# Tuning an antibody Fv against a DUF7660 family protein

The target was a DUF7660 family protein from Paenibacillus, possibly a single domain of it: MFHINPHDIKSKEDLIKFLFELRKDYHATKDDDYEWANISLEHFLESMEAWLTDSSTVPEKPDWSTFAAILLAGRDYE

Starting Fv, with heavy chain (HC) and light chain (LC) each numbered sequentially: VH: QVQLQQSGGGSVKPGGSLKLSCSASGFEIIPALMSWVRQTPEKRLEWVASMDFLSSEQYPDTVKGRFTISRDTVKNIVYLQMSSLRSEDTAMYYCVRRGFRTDYWGQGTTVTVSS VL: DVLLTQTPLSLPVSLGEQASISCRSSQSLKDLLGDNKLEWYLQKPGQSPKLLIYKASKLASGVPDRFSGSGSGTDFTLKISRVEAEDLGIYYCFQYYGSIFTFGGGTKLEIK

The predicted pose of the binder on its target:
């Protein structure tokens, strides 16, 4: 499983690399017994939505780290 | 799979301090909403701390300034530092991984504050 | 803070009967999408609380369909269509609207 602290994502370049690693992590689910908590697109989107509505501390104006956190929630928030 | 193993409870006099630990396995705490919930001897449940993906901390007024949630992402441990303890803080403390359709609770750790 | 008031405090039932538990919120729990930020938990004797219902009406994973949740805004109800021995314990409602989270006072479901 790909692991990162979303606070380490501070720039556009960081987010591009993050997305590349997240895509690799998704493809690894085909070759391992490992699965994302939210493997379908519908569950991924539902979890992003739910996390945003449940997280009272997410800033009104997001930064690059906020995007990384939302994407991780899509994978892991259940 | 997912397990939350708690430790660090005990008895302490009023004004004392304790640090509770919650060791997580089967998931990474960085992308998780982690919280602490306590259950009083009267069986009331009270949320006392939470920390989100962005490391933002939230507390109710009853413990704000006295309790601190923190995490060690290398060891995969969530902590609750409790200070200026009062008799009303006597409870079973649970570590919780919050979700919206699923949650996970630790086994609980007893804290007793008495003279 | 949002106050949750549960009724009744104690609910004696016979096995196989229906049970109904009420939770009233001091403020609306409905978010911008129309979802109610209200959950129900069961704590069986000697166990940690477990999630039963989320978003007021949706069953959590592994929860049998004899449980149902209803209500919106400020008034919510948990129903058990046919009480079984494994359903006994203390039921709590819980709200997570905004940044301060609160539980109801609990309802003990017990055998007559």
């Amino acid at each position: 499983m790909f692991h990162i602290n979303p606070h380490d994502i501070k720039s556009k370049e960081d987010l591009i690399k993050f997305l590349f690693e997240l895509r690799k992590d998704y493809h690894a689910t085909k070759d391992d017994d490992y699965e994302w908590a939210n493997i379908s697109l519908e569950h991924f989107l539902e979890s992003m939505e739910a996390w945003l509505t449940d997280s009272s501390t997410v800033p009104e104006k997001p930064d690059w780290s906020t995007f990384a956190a939302i994407l991780l929630a899509g994978r892991d928030y259940e | 799979q997912v397990q939350l193993q708690q430790s660090g409870g005990g008895s302490v006099k009023p004004g004392g301090s304790l640090k509770l630990s919650c060791s997580a396995s089967g998931f990474e705490i960085i992308p998780a909403l982690m919280s602490w919930v306590r259950q009083t001897p009267e069986k009331r449940l009270e949320w006392v701390a939470s920390m989100d993906f962005l490391s933002s901390e939230q507390y109710p007024d009853t413990v704000k300034g006295r309790f601190t949630i923190s995490r060690d992402t290398v060891k995969n441990i969530v902590y609750l530092q409790m200070s200026s303890l009062r008799s009303e803080d006597t409870a079973m403390y649970y570590c919780v991984r919050r979700g919206f359709r699923t949650d996970y609770w630790g086994q609980g750790t007893t804290v007793t504050v008495s003279s | 803070d949002v106050l949750l008031t549960q009724t009744p405090l104690s609910l004696p039932v016979s096995l196989g009967e229906q049970a109904s538990i009420s939770c009233r919120s001091s403020q609306s729990l409905k978010d911008l999408l129309g979802d109610n930020k209200l959950e129900w938990y069961l704590q069986k004797p000697g166990q940690s609380p477990k999630l039963l219902i989320y978003k007021a009406s949706k069953l959590a994973s592994g929860v049998p369909d004899r449980f149902s949740g209803s209500g919106s805004g400020t008034d919510f109800t948990l129903k058990i269509s046919r009480v079984e021995a494994e359903d006994l314990g203390i039921y709590y409602c819980f709200q997570y609207y905004g940044s301060i989270f609160t539980f109801g006072g609990g309802t003990k479901l017990e055998i007559k």

Nothing was tested at the bench: all structures and effects on binding are model predictions.

## The CDR-H2, CDR-H3 and CDR-L3 loops

Step 1 combined HC S56T + HC R98M + LC S99L. HC Ser56 lay against target Thr57, while HC Arg98 and LC Ser99 only grazed target Tyr77 and Ser56, respectively. Computed binding stayed about level. LC Leu99 formed a backbone hydrogen bond with target Asp54, but HC Ile30 and Phe53 lost contacts, which may have offset it. The starting design remained the running best.

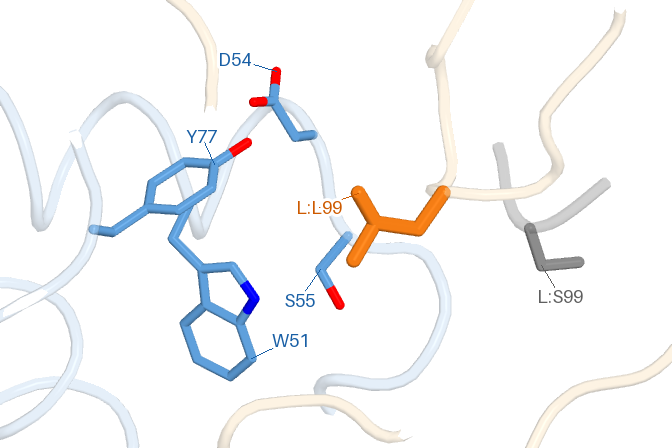
LC S99L near target Asp54 and Ser55, with the old binder laid onto the new pose (old side chain gray, new orange, target residues blue). The close-ups each come from a single predicted structure, whose polar contacts are dashed; some don't hold up in repeat predictions, and the text doesn't count them.

Step 2 tried HC R97E, replacing an arginine that made a salt bridge with target Glu78 and a hydrogen bond to the backbone of Asp76. The modelled interface deteriorated sharply, and the variant could not be placed reliably. Reversing the charge probably turned attraction to Glu78 into repulsion. The mutation was discarded.

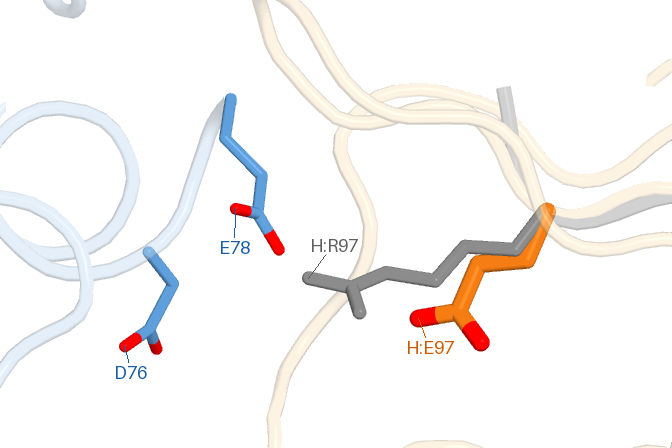
HC R97E laid onto the earlier pose, beside target Asp76 and Glu78.

In step 3, LC Y96R replaced a tyrosine resting on target Asp54. The model judged binding about as likely as before, so the running best stood. The arginine formed a salt bridge with Asp54 and a hydrogen bond to target Tyr77, but the cost of stripping water from charged groups may have cancelled the benefit.

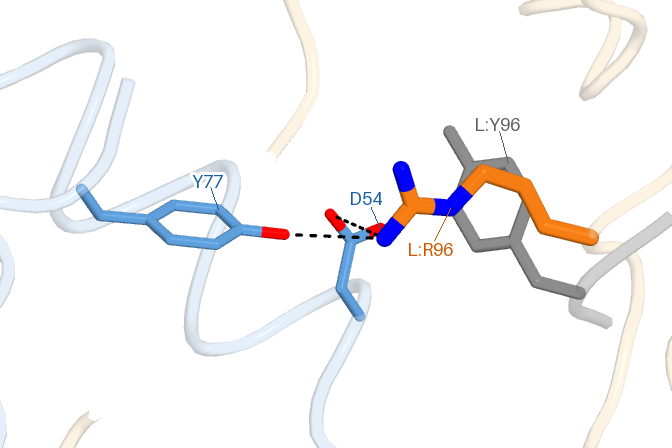
LC Y96R with target Asp54 and Tyr77.

## HC position 56 and target Thr57

Step 4 made HC S56A, removing the hydroxyl from the serine that lay against target Thr57. Computed binding went up, and this became the running best. Alanine kept the contact, while HC Phe53 reached target Tyr77, HC Leu54 reached Trp51, and HC Gln58 hydrogen-bonded to target Ser56. A small nonpolar side chain apparently let the loop settle more favorably.

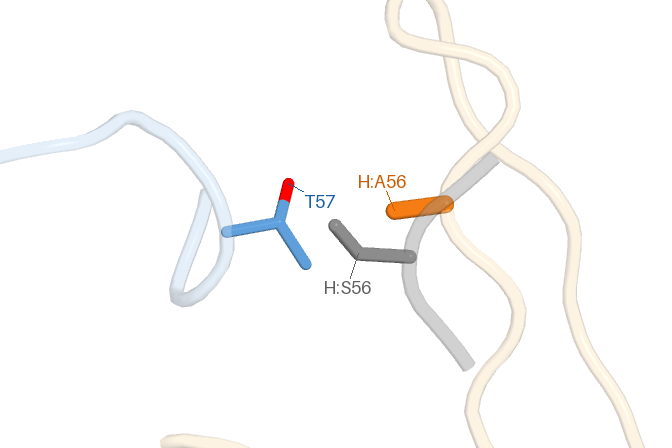
HC S56A beside target Thr57.

Step 5, HC A56G, removed the methyl group that touched target Thr57. The variant was less likely to bind, by the model. Glycine hardly reached Thr57, and HC Phe53 came away from target Leu72, Ala73 and Tyr77. Lost packing and a more flexible backbone could both have contributed, and alanine was retained.

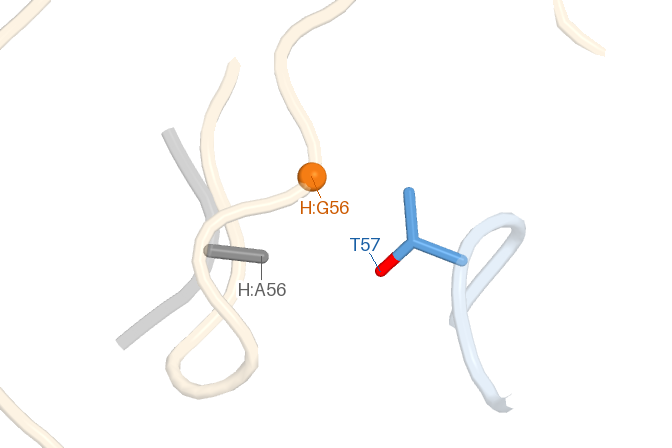
HC A56G beside target Thr57.

## Polar and aromatic contacts across the loops

Step 6 joined HC I30R + HC R97M + LC S99K. HC Ile30 touched target Asn5 and made a backbone hydrogen bond to His3, HC Arg97 held Asp76 and Glu78, and LC Ser99 skimmed target Ser56. Computed binding fell steeply, no dependable pose emerged, and the set was dropped. Given step 2, losing Arg97 was a plausible cause, though the other mutations could have contributed.

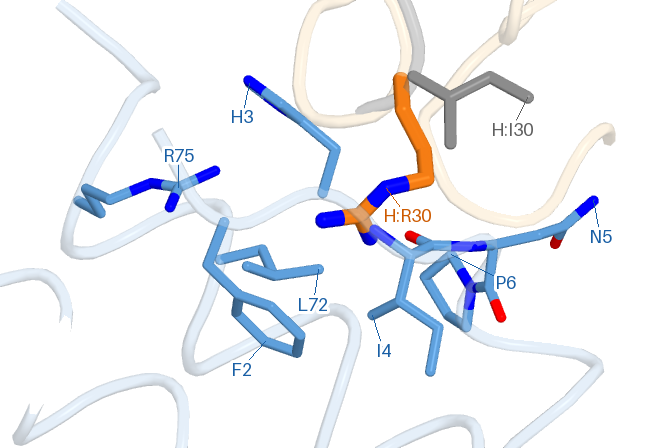
HC I30R laid onto the earlier pose, near target His3, Asn5, Pro6 and Leu72.

Step 7 tested HC D52K, at an aspartate that touched and hydrogen-bonded to target Thr57. Binding became far less likely, by the model, which found no convincing arrangement of the complex. Lysine is longer and cannot accept a hydrogen bond through its charged group, so it probably could not fill the same role. Aspartate stayed.

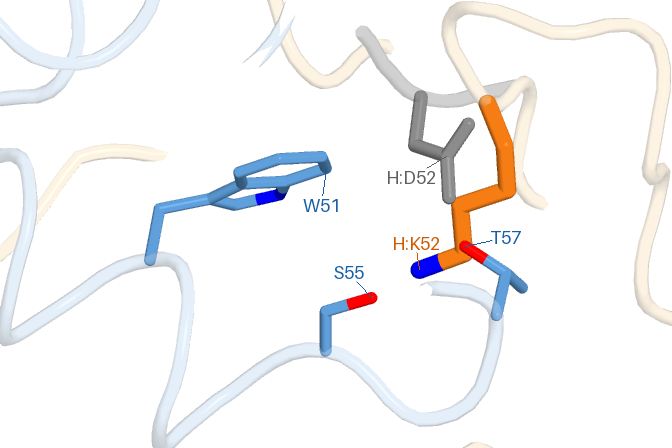
HC D52K laid onto the earlier pose, near target Trp51, Ser55 and Thr57.

Step 8 brought together HC G99P + HC F100L + LC Y96D. HC Gly99 brushed target Tyr77 and Glu78, HC Phe100 lay across Glu46, Ala50, Tyr77 and Glu78, and LC Tyr96 rested on Asp54. The modelled interface deteriorated severely, leaving no trustworthy pose, and the set was rejected. Proline might have distorted the loop, leucine offered less surface, and aspartate might have repelled Asp54, but these effects could not be separated.

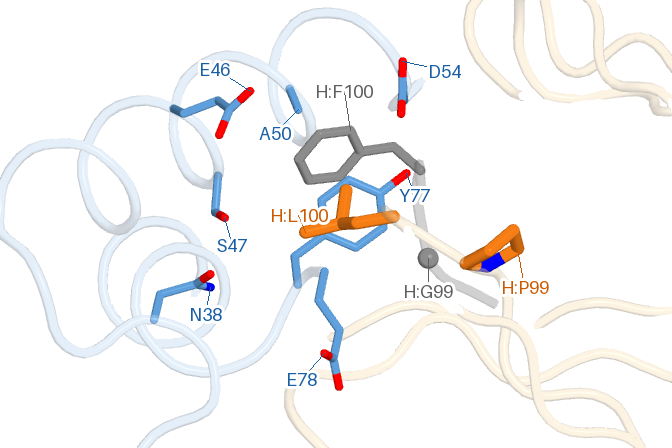
HC G99P + HC F100L laid onto the earlier pose, near target Glu46, Ala50, Tyr77 and Glu78.

In step 9, LC G98L added bulk at a glycine just within reach of target Ser56. Computed binding went down, so glycine was kept. The leucine found no consistent partner on the target. The contacts did not explain the decline, although the loop may have needed glycine's backbone freedom.

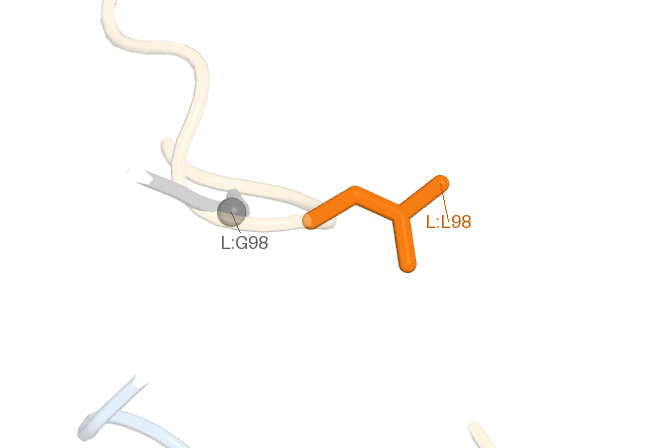
LC G98L, with no target residue close enough to be drawn.

Step 10 combined HC P31V + HC D52Y + HC Q58L. HC Pro31 touched target Leu72, HC Asp52 hydrogen-bonded to Thr57, and HC Gln58 touched Thr57 and hydrogen-bonded to target Ser56. The modelled interface deteriorated, and none was adopted. HC Val31 gained a backbone hydrogen bond to target Trp51, but Tyr52 offered only packing, Leu58 lost steady contact, and Phe53 withdrew from target Leu72, Ala73 and Tyr77. Those losses probably outweighed the gains.

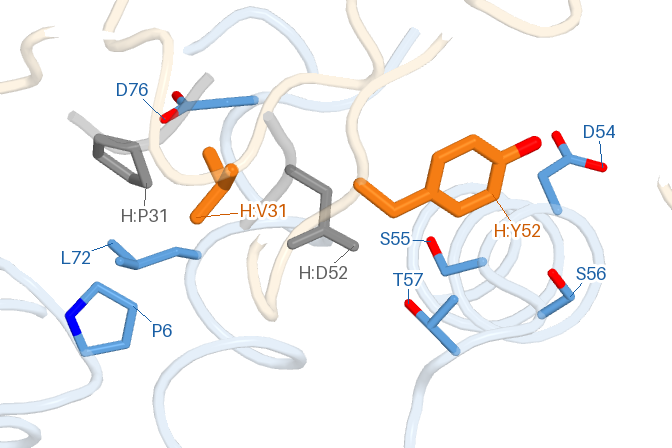
HC P31V + HC D52Y near target Ser55, Thr57 and Leu72.

## CDR-H1 and the surface around target Trp51

Step 11 made HC E28Y, at a glutamate that lay against target His3. The modelled interface improved, giving a new running best. Tyrosine kept His3 and also reached target Met1 and Tyr34. The gain might have come from that broader contact or simply from removing a negative charge facing an acidic target.

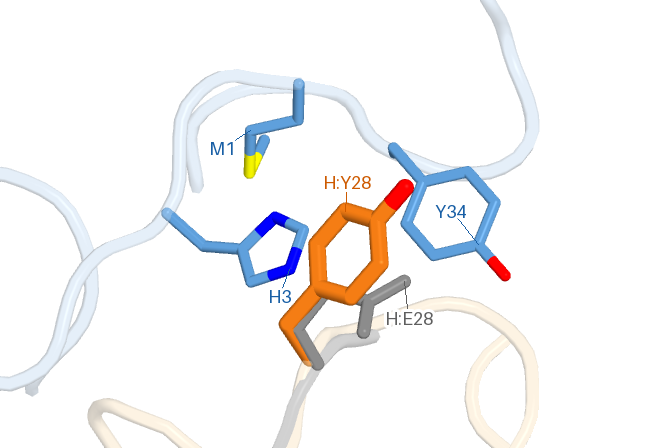
HC E28Y with target Met1, His3 and Tyr34.

Step 12 tried HC I30G + HC F53M + LC Y96M. HC Ile30 touched target Asn5, HC Phe53 sat among Trp51, Leu72, Ala73, Asp76 and Tyr77, and LC Tyr96 rested on Asp54. Computed binding hardly moved, and the running best was unchanged. HC Gly30 made little contact, but HC Met53 lay against target Pro6, Trp51, Ala69, Leu72 and Ala73, and LC Met96 still touched Asp54. Flexible methionines could apparently stand in for both rings.

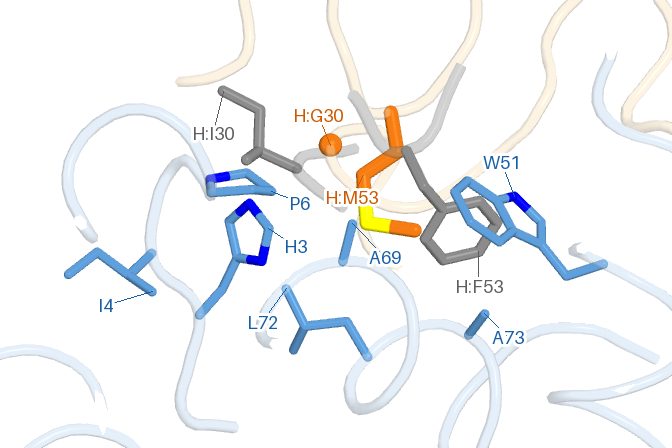
HC I30G + HC F53M near target His3, Pro6, Trp51, Ala69 and Leu72.

Step 13 returned to LC Y96R on the current background, where the tyrosine still rested on target Asp54. Again the modelled interface held level, and the mutation was set aside. The salt bridge to Asp54 and hydrogen bond to target Tyr77 reappeared, suggesting that these bonds were worth about as much as the tyrosine's packing.

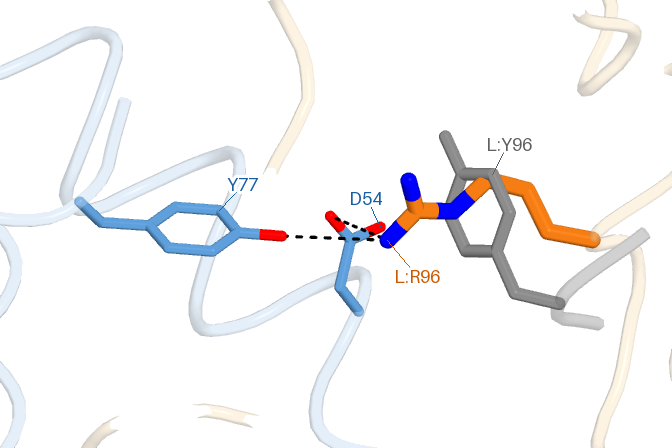
LC Y96R with target Asp54 and Tyr77.

Step 14 combined HC P31S + HC F53M + LC Y96R. HC Pro31 touched target Leu72, HC Phe53 occupied the patch around Trp51 and Ala73, and LC Tyr96 lay on Asp54. The variant was more likely to bind, by the model, and all three mutations entered the running best.

HC Ser31 kept Leu72 and hydrogen-bonded to target Asp76, which proline's side chain cannot do. HC Met53 nestled against target Trp51, Ala69, Ala73 and Tyr77, and LC Arg96 again bonded to Asp54 and Tyr77. Since Y96R alone had been neutral, the HC mutations probably mattered, but neither was isolated.

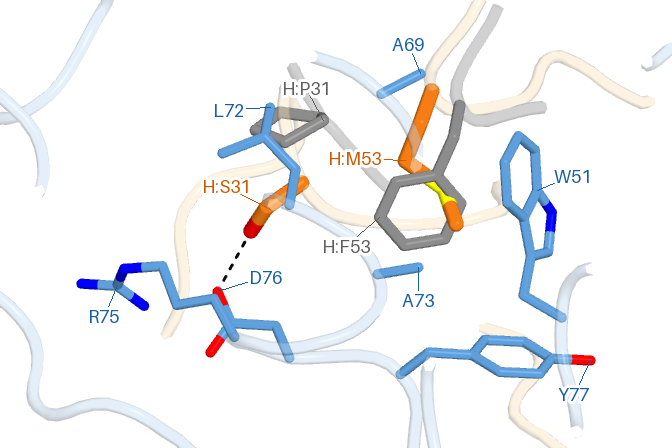
HC P31S + HC F53M near target Trp51, Ala69, Leu72, Ala73, Asp76 and Tyr77.

## CDR-H3 and the target's N-terminal edge

Step 15 joined HC G26N + HC F100T + LC S99Q. HC Gly26 and LC Ser99 lightly touched target Tyr34 and Ser56, respectively, whereas HC Phe100 spanned Glu46, Ser47, Ala50, Tyr77 and Glu78, with a backbone hydrogen bond to Glu78. Computed binding dropped, and the set was not kept. HC Asn26 stayed marginal and LC Gln99 leaned on target Ser56, but HC Thr100 retained only Ala50 and Tyr77. Losing the ring was the likeliest cause, though it was not tested alone.

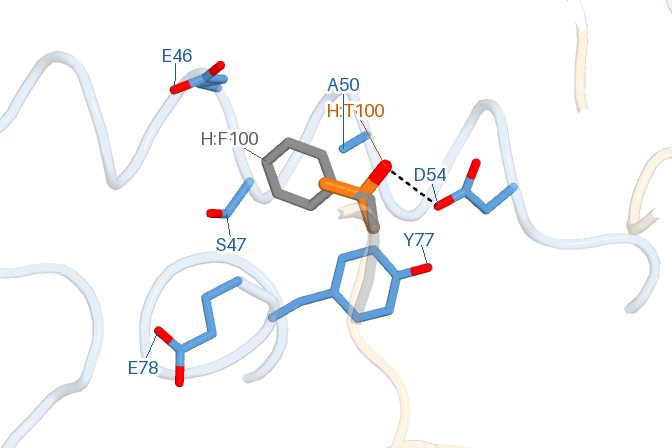
HC F100T near target Glu46, Ser47, Ala50, Tyr77 and Glu78.

Step 16, HC Y28G, removed a side chain that touched target Met1, Phe2, Tyr34 and Arg75 and hydrogen-bonded to the backbone of Tyr34. The modelled interface was essentially as good as before, and the running best kept its tyrosine. Glycine only grazed Met1, so the ring's contacts seemed dispensable. Step 11 may therefore have owed more to removing glutamate near target Asp25, Asp32 and Asp33.

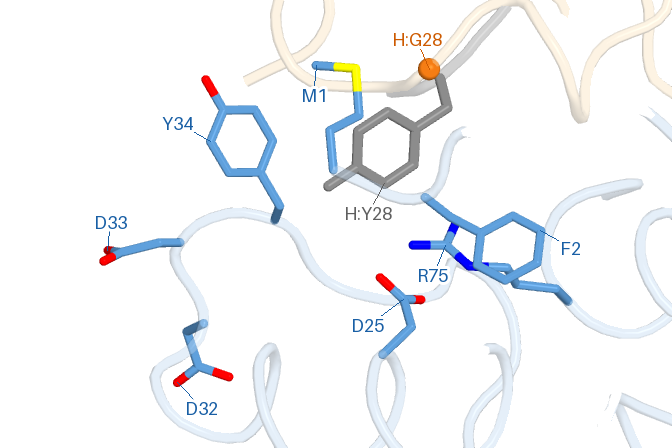
HC Y28G near target Met1, Phe2, Asp25, Asp32, Asp33, Tyr34 and Arg75.

Step 17 tested HC S55K, at a serine hydrogen-bonded to target Asn5. The model found binding less likely, and serine was retained. Lysine lay against target His7 instead, while HC Asp52 and Leu54 both lost touch with target Trp51. The long side chain probably shifted the loop.

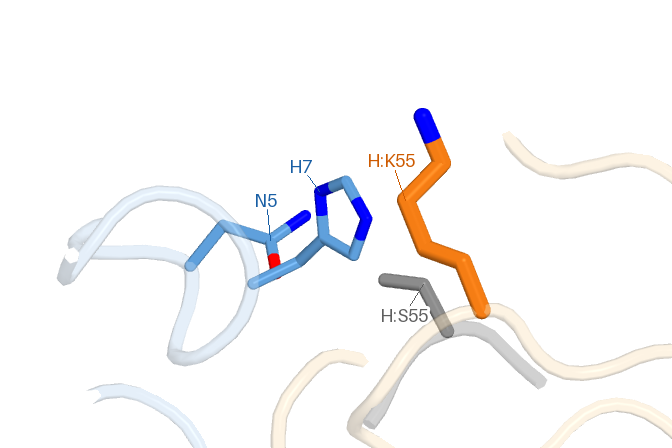
HC S55K near target Asn5 and His7.

## The assembled interface

The overall best design came from step 14 and carried HC E28Y + HC P31S + HC F53M + HC S56A + LC Y96R. Its computed binding was far above that of the start, and its interface was predicted with confidence.

Final sequence: VH: QVQLQQSGGGSVKPGGSLKLSCSASGFYIISALMSWVRQTPEKRLEWVASMDMLSAEQYPDTVKGRFTISRDTVKNIVYLQMSSLRSEDTAMYYCVRRGFRTDYWGQGTTVTVSS VL: DVLLTQTPLSLPVSLGEQASISCRSSQSLKDLLGDNKLEWYLQKPGQSPKLLIYKASKLASGVPDRFSGSGSGTDFTLKISRVEAEDLGIYYCFQRYGSIFTFGGGTKLEIK

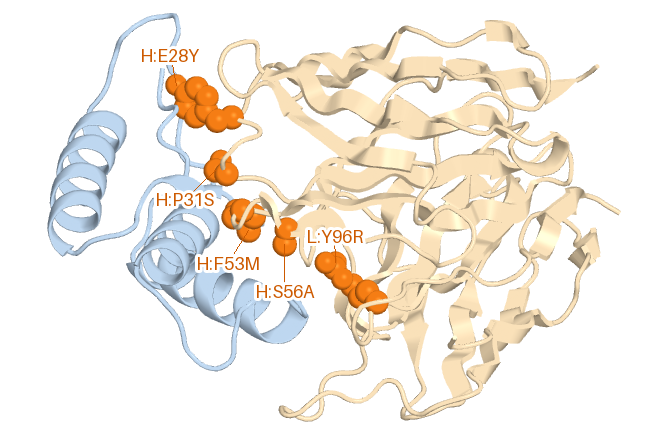
The whole final complex, with the target pale blue, the binder pale orange and the side chains that differ from the start as orange spheres.

The predictions favored arginine at HC 97 to hold target Asp76 and Glu78, with the large ring of HC Phe100 spread over Ala50, Tyr77 and their neighbors. HC Arg101, never varied, paired with target Glu46. The patch around target Trp51 and Ala73 accepted a hydrophobic methionine or phenylalanine at HC 53, and the best combination put a small hydrogen-bonding serine at HC 31, beside Asp76.

In CDR-H2, the model preferred compact side chains: aspartate at HC 52 and alanine at HC 56 against target Thr57, and serine at HC 55 against Asn5. LC 96 tolerated tyrosine, methionine or arginine beside target Asp54, and HC 28 did about as well with glycine as with tyrosine.

The predictions argued against glutamate at HC 28 or 97, lysine at HC 52 or 55, glycine at HC 56 and leucine at LC 98. Shrinking HC Phe100 or placing an acid opposite target Asp54 also looked unfavorable, though both were tried only alongside other mutations.